Interviewer: The target is urease subunit gamma from Corynebacterium glutamicum: MHITPREQEKLMIVVAADLARRRKDRGLKLNHPEAVALITYELIEGARDGRTVADLMSWGSTILTRDDVLEGIPEMIPDIQVEATFDDGTKLVTVHNPIR

The starting nanobody, numbered sequentially along its chain, is: EVQLVESGGGLVQPGGSLRLSCAASGRTDGINVMAWYRQAPGKGRELVAGINSGDFTRYADSVKGRFTISRDNAKNTLYLQMNSLRPEDTAVYYCVALMIDPSPPTVTTSNWNIYWGQGTLVTVSS

Predicted structure:
């Protein structure tokens, strides 16, 4: 049985997010790819947990704050768009200004 | 734009040790995570170990205490030290790198680049 390219991407997202969370839990500030990975992971899992697109778009801006990331990171991430699987199909979730 | 070449696989007896290497070349300065995956005959690929740019690590439960992931940034090389090898560790081992491009004004899952090596075979048998 072979892992599809999209399944491979999802596995690496899980690894990336787990490692970013471990850094955050130690009180260390996240860099750009760590912040992206953590927010992306939480949105994907929220969709699988049955949360709505509207809920995730609002909640997605509360996952990380400016104090959680290195200086300049919020301005480097004006939007995050995630293709996520919901119970009723695949939908796009866009979070504007995800780090406030 | 990133190439990964694994080496160090081979035949080893149960209880033995091997050290896998993965040489990374190309645009390596943007790599967020490197990992080892393995695929046993007739099974899917599974995570073995991962390490990020901050040296935080994760291991599959089945290898904790036996395997160690590490890297040498001067050589752009990822390692997997495998000790106390068991027959169930027999698999093709793949080096994997995740790169997230920080340049785009909107970050999407399509901006994630995942690079795979061609794999190195590890056989653990008597």
């Amino acid at each position: 049985m072979h892992i599809t390219p999209r399944e491979q991407e999802k596995l690496m997202i899980v690894v990336a997010a787990d490692l970013a969370r471990r850094r955050k839990d130690r009180g260390l500030k996240l860099n750009h790819p760590e912040a992206v990975a953590l927010i992306t992971y939480e949105l994907i899992e929220g969709a699988r947990d049955g949360r709505t697109v509207a809920d995730l778009m609002s909640w997605g801006s509360t996952i990380l704050t400016r104090d959680d990331v290195l200086e300049g990171i919020p301005e480097m991430i004006p939007d995050i768009q995630v293709e996520a699987t919901f119970d009723d199909g695949t939908k796009l979730v866009t979070v504007h200004n995800p780090i406030r | 734009e990133v190439q990964l070449v694994e080496s160090g696989g081979g035949l080893v007896q149960p209880g033995g040790s091997l050290r896998l290497s993965c040489a990374a070349s190309g645009r390596t300065d943007g790599i967020n995570v490197m990992a080892w995956y393995r695929q046993a005959p007739g099974k899917g690929r599974e995570l073995v170990a991962g390490i990020n740019s901050g040296d935080f690590t994760r291991y599959a439960d089945s290898v904790k205490g036996r395997f160690t992931i590490s890297r040498d940034n001067a050589k752009n090389t990822l390692y997997l030290q495998m000790n106390s090898l068991r027959p169930e560790d027999t698999a093709v081992y793949y080096c994997v790198a995740l790169m997230i491009d920080p340049s785009p004004p909107t970050v999407t899952t399509s901006n994630w680049n995942i690079y795979w090596g061609q794999g190195t075979l590890v056989t653990v048998s008597s």

Designer: Every structure here is predicted, and every binding outcome is computed from those structures rather than measured.

Interviewer: Is this binder improved by N52D/I114V?

Designer: It appears not; predicted binding is about the same. In CDR2, D52 loses asparagine's hydrogen bond to target E34 and puts a like charge beside it. In CDR3, the smaller V114 still meets target E9 and M12. The starting design remains the parent.

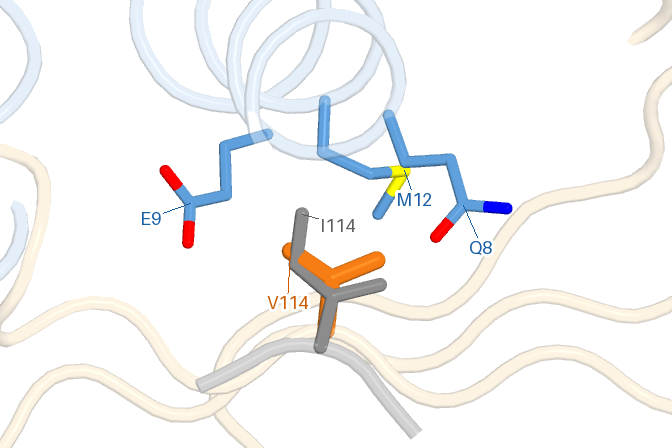
I114V beside target Q8, E9 and M12, with the old side chain gray, the new one orange and target residues blue. Each close-up shows one of several predicted models, with close polar atoms joined by dashes; the text goes by what most predictions agree on, which may be fewer bonds.

Interviewer: Does L98N/T106N/W112S reduce affinity?

Designer: Yes, predicted affinity falls sharply. In the parent, L98 rests on target M12, T106 on D79, and W112 on I13, V36, A37 and T40. The variant cannot be placed reliably. Losing two hydrophobic side chains is a plausible cause, though no mutation is isolated.

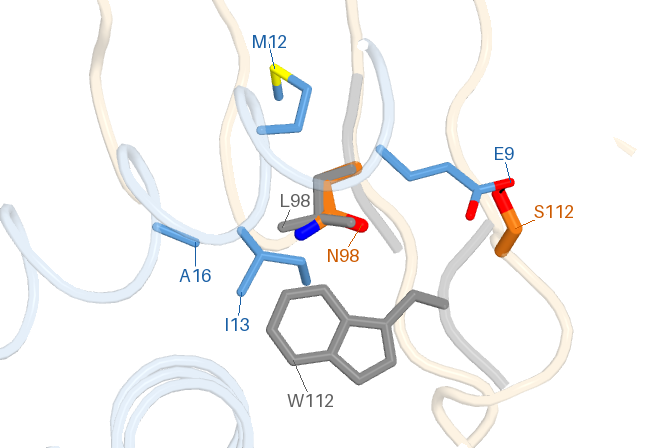
W112S and L98N near target E9, M12, I13 and A16, with the old binder overlaid on the new pose.

Interviewer: Is the binder worse than the parent after N52S/F56Y/P102T?

Designer: No, it is predicted to bind about the same. S52 keeps target L19 but loses the E34 hydrogen bond, Y56 leaves target L19 and R22, and T102 reaches target P33 as well as H32. These small changes may cancel, and the parent stays.

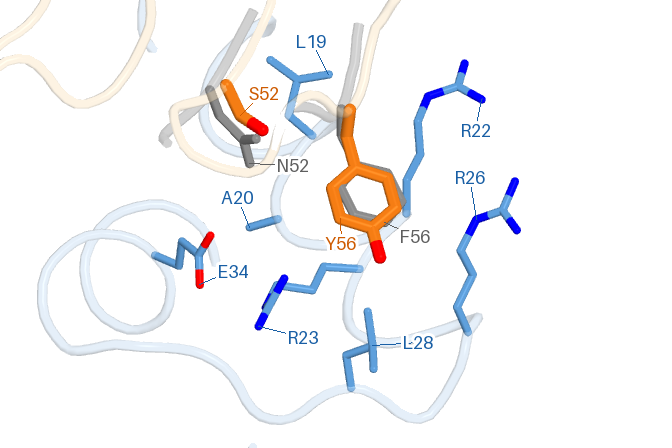
F56Y and N52S among target L19, R22, R23, R26 and E34.

Interviewer: Does the F56Y/P105F variant hold on as well as the parent?

Designer: Yes, about as well in the prediction, so neither mutation is kept. Y56 retains phenylalanine's packing and adds a hydrogen bond to target R26, while F105 forms a backbone hydrogen bond with target D79. Extra hydrogen bonds do not guarantee a better design.

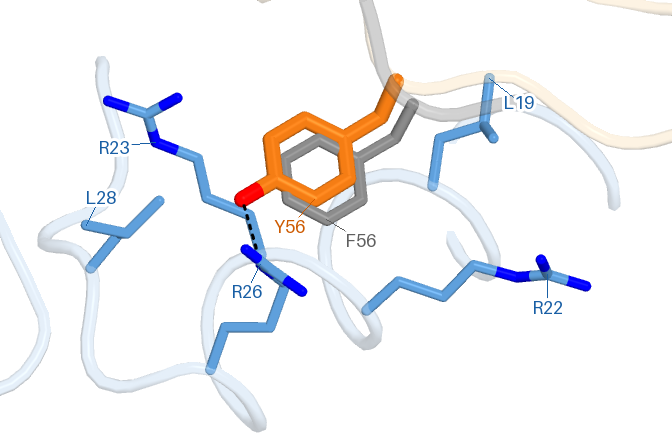
F56Y against target L19, R22, R23, R26 and L28.

Interviewer: What's the binding outcome of P105G/T108S?

Designer: A predicted improvement, making this the parent. P105 only grazes target P78 and D79, whereas G105 forms a backbone hydrogen bond with target M76. S108 largely lets go of target Q81, but binder T109 now pairs with that residue's backbone. Glycine's flexibility may help CDR3 settle along the target strand, although either mutation could contribute.

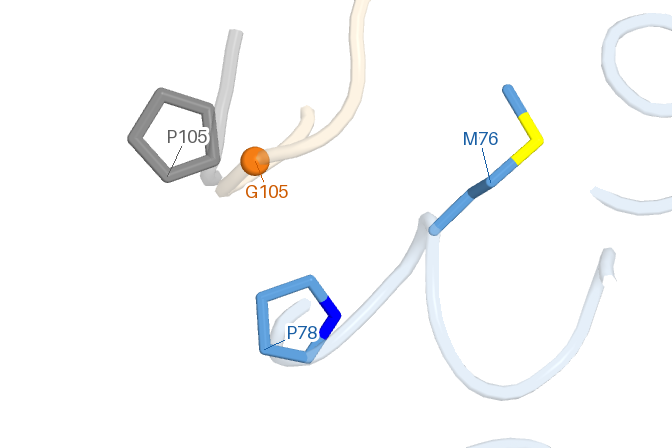
P105G beside target M76 and P78.

Interviewer: Is the binder improved by F56D/G105P/T109L?

Designer: It appears not; predicted binding worsens, and the parent stays. D56 trades broad aromatic packing for salt bridges with target R23 and R26. Proline at 105 loses the backbone bond to target M76, and L109 swaps hydrogen bonds to target Q81 and E83 for packing against I13 and T40. The lost backbone bonds may matter, but the three effects are entangled.

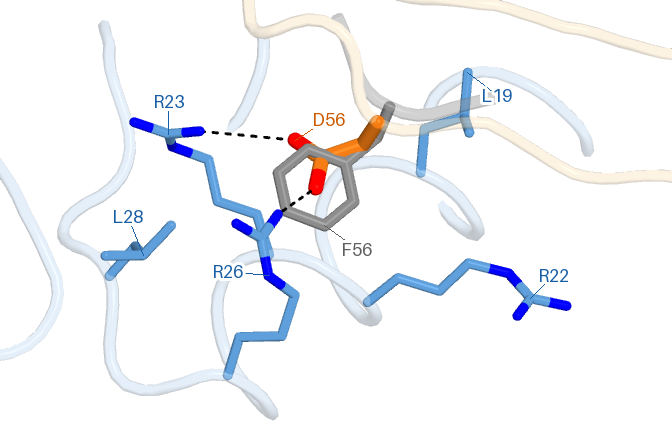
F56D with target L19, R22, R23, R26 and L28.

Interviewer: Does S53H/T106H reduce affinity?

Designer: No, predicted affinity is left much as it is. H53 loses serine's hydrogen bond to target N31, while H106 reproduces threonine's hydrogen bond to target D79 and its packing against D79 and Q81. Neither is carried forward.

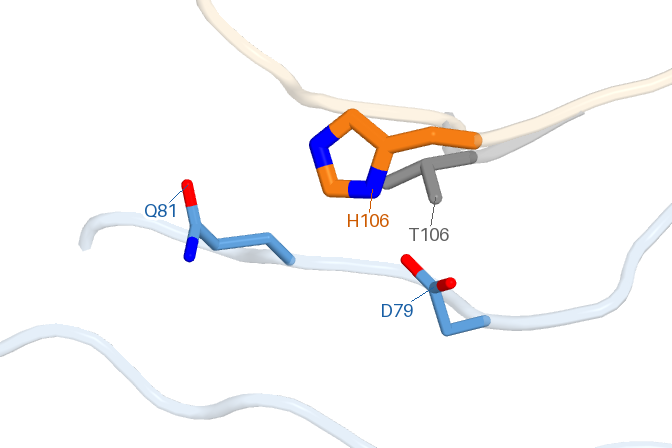
T106H beside target D79 and Q81.

Interviewer: Is the binder worse after F56Y/T106N?

Designer: No, modelled binding is about equal, and the parent stands. Y56 covers most of the same target patch as phenylalanine. N106 still touches target D79 but loses its hydrogen bond and the Q81 contact, suggesting that these are dispensable.

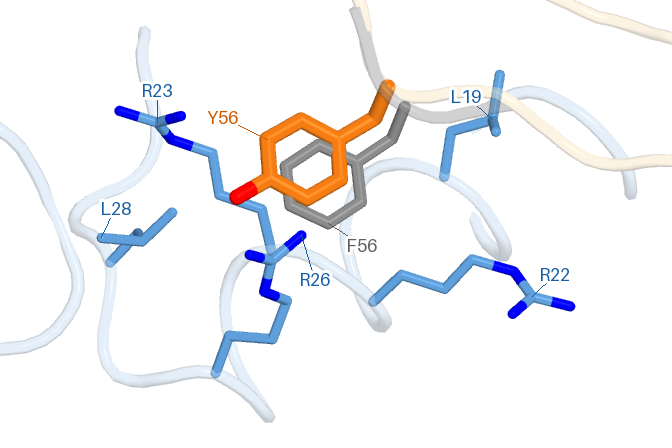
F56Y near target L19, R22, R23, R26 and L28.

Interviewer: Does N52M/P102T still hold the target as well?

Designer: Yes, just as well by prediction. M52 replaces the hydrogen bond to target E34 with packing across A16, L19 and E34. T102 lies against target H32 and P33, where proline makes little contact. Both positions seem tolerant, and the parent is unchanged.

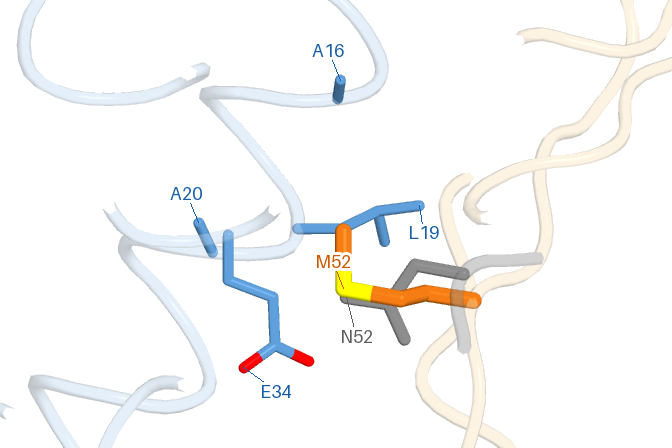
N52M among target A16, L19, A20 and E34.

Interviewer: What's the outcome of V107D/W112M?

Designer: A reduction in predicted binding, so both are dropped. V107 sits against target V36 and pairs with the backbone of D79 and Q81, while D107 makes no lasting contact. M112 keeps target I13 and reaches I44, but gives up V36, A37 and T40. Either the lost strand pairing or the missing ring could be responsible.

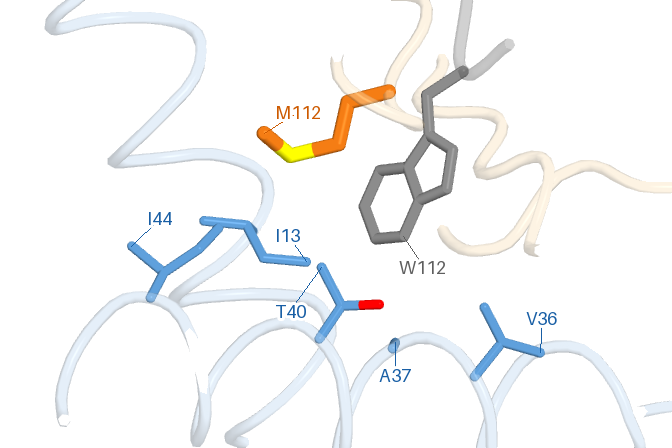
W112M with target I13, V36, A37, T40 and I44.

Interviewer: Is the binder improved by G50F/I100D?

Designer: It appears not; predicted binding becomes far worse. In the parent, G50 just brushes target L19, and I100 covers target P33 and V36. The variant has no trustworthy pose, so crowding at 50 and a charge against hydrophobic surface at 100 are only possible explanations.

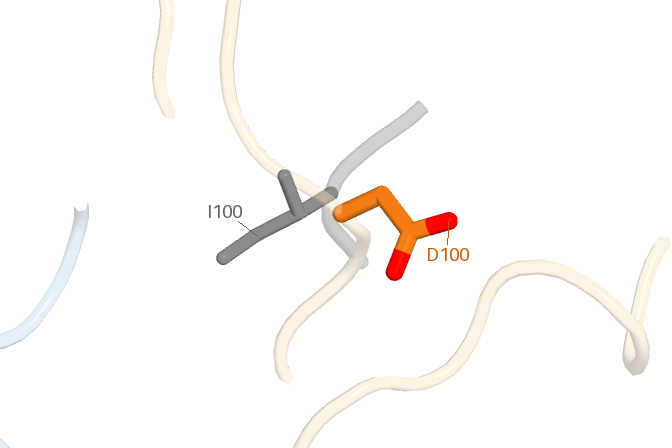
I100D, with the old binder overlaid on the new pose and no target residue close enough to draw.

Interviewer: Does I100P alone reduce affinity?

Designer: Yes, it lowers predicted affinity, and the parent stays. Again the pose is uncertain. Proline may remove isoleucine's fit against target P33 and V36, or distort the loop by restricting its backbone.

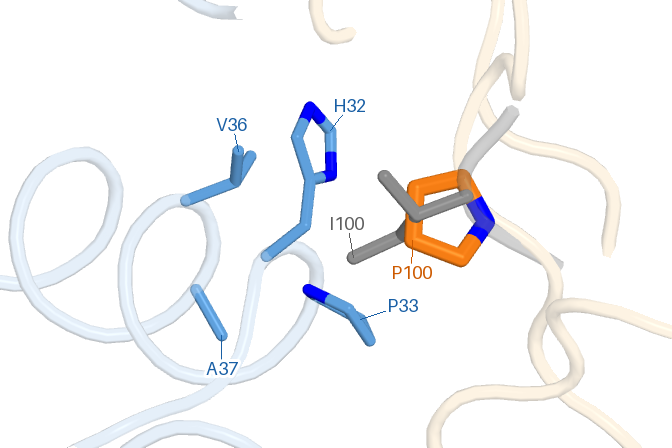
I100P near target H32, P33, V36 and A37.

Interviewer: Is the binder worse than the parent after R58M/P102S/W112F?

Designer: No, it is predicted to bind better and becomes the parent. R58 forms a salt bridge with target D18 but sits near the positive R22. M58 loses both interactions and lies along target V15, D18 and L19. S102 meets target H32, and F112 retains most of tryptophan's contacts: target I13, V36 and T40. Hydrophobic packing without repulsion at 58 may help, though its share is not isolated.

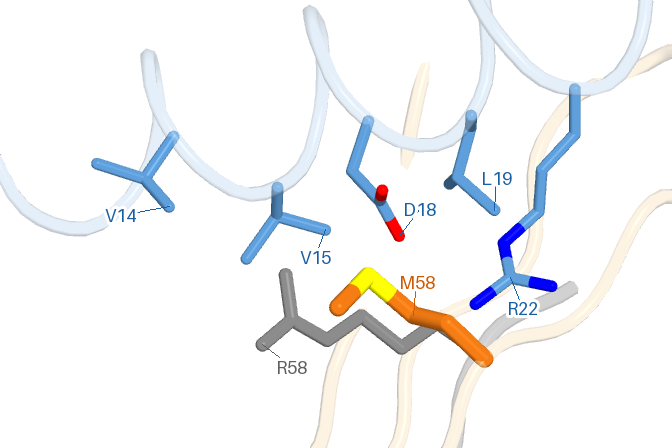
R58M beside target V14, V15, D18, L19 and R22.

Interviewer: Does F56D/M58I hold on as well as before?

Designer: Yes, and slightly better in the prediction, so both are kept. D56 exchanges ring packing for salt bridges with target R23 and R26. I58 keeps methionine's contacts and adds target R22. The gain may be small because charge pairing comes at the cost of packing.

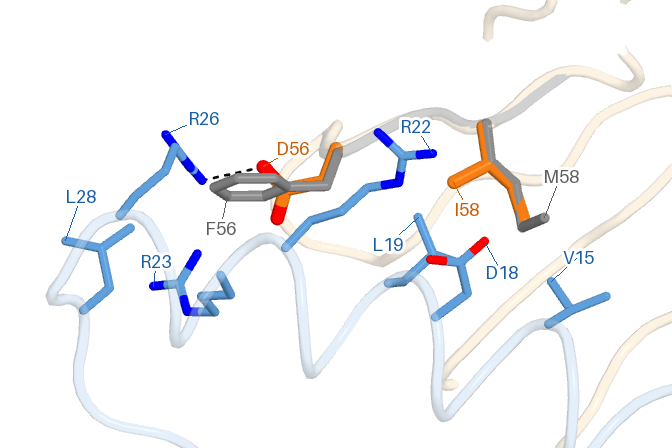
M58I and F56D along target V15, D18, L19, R22, R23 and R26.

Interviewer: What's the binding outcome of T109L?

Designer: A predicted improvement, and it is kept. In this parent, T109 only skims target E9 and Q81. L109 lightly touches target I13, T40, I44, Q81 and E83, while binder S102 gains target P33 and F112 gains target A37. Leucine may suit this partly hydrophobic surface, but such faint contacts do not fully explain the gain.

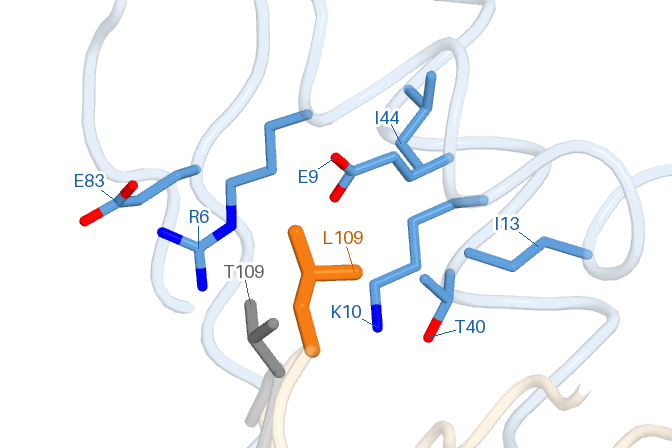
T109L near target E9, I13, T40, I44 and E83.

Interviewer: Which design is best overall?

Designer: The one carrying F56D/R58I/P102S/P105G/T108S/T109L/W112F. Its predicted binding is far better than the start's, with moderate confidence in the interface: EVQLVESGGGLVQPGGSLRLSCAASGRTDGINVMAWYRQAPGKGRELVAGINSGDDTIYADSVKGRFTISRDNAKNTLYLQMNSLRPEDTAVYYCVALMIDSSPGTVSLSNFNIYWGQGTLVTVSS

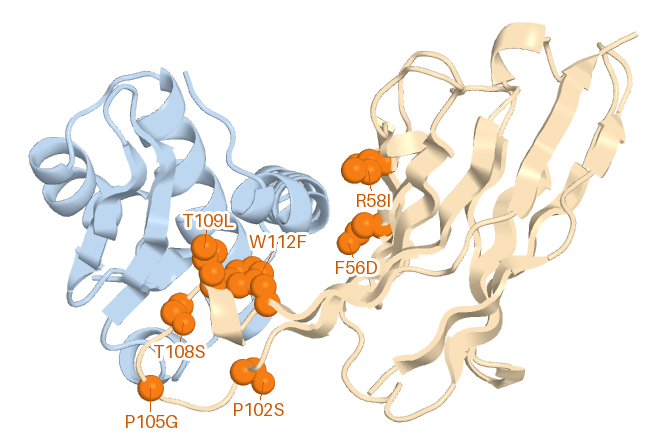
The final complex, with the target pale blue, the binder pale orange and side chains that differ from the start as orange spheres.

Interviewer: What does this target want from a binder?

Designer: The predictions favor hydrophobic cover for its helices. Binder V33, Y37, L47, L98 and an aliphatic residue at 58 cover the face bearing target M12, V15 and L19. Binder I100 meets target P33, and an aromatic ring at 112 spans target I13, V36 and T40, with leucine at 109 nearby. Position 56 can offer target R23 and R26 either a ring or an acid.

They also favor backbone pairing, from binder G105 to target M76 and from V107 to target D79 and Q81. Since F56D and T109L both appear in improved designs, proline at 105 is the likeliest liability in F56D/G105P/T109L. Binder positions 52, 102 and 106 look tolerant. The predictions argue against proline at 100 and, less directly because the mutations come in groups, against bulk at 50, acids at 100 or 107, and small polar residues at 98 or 112.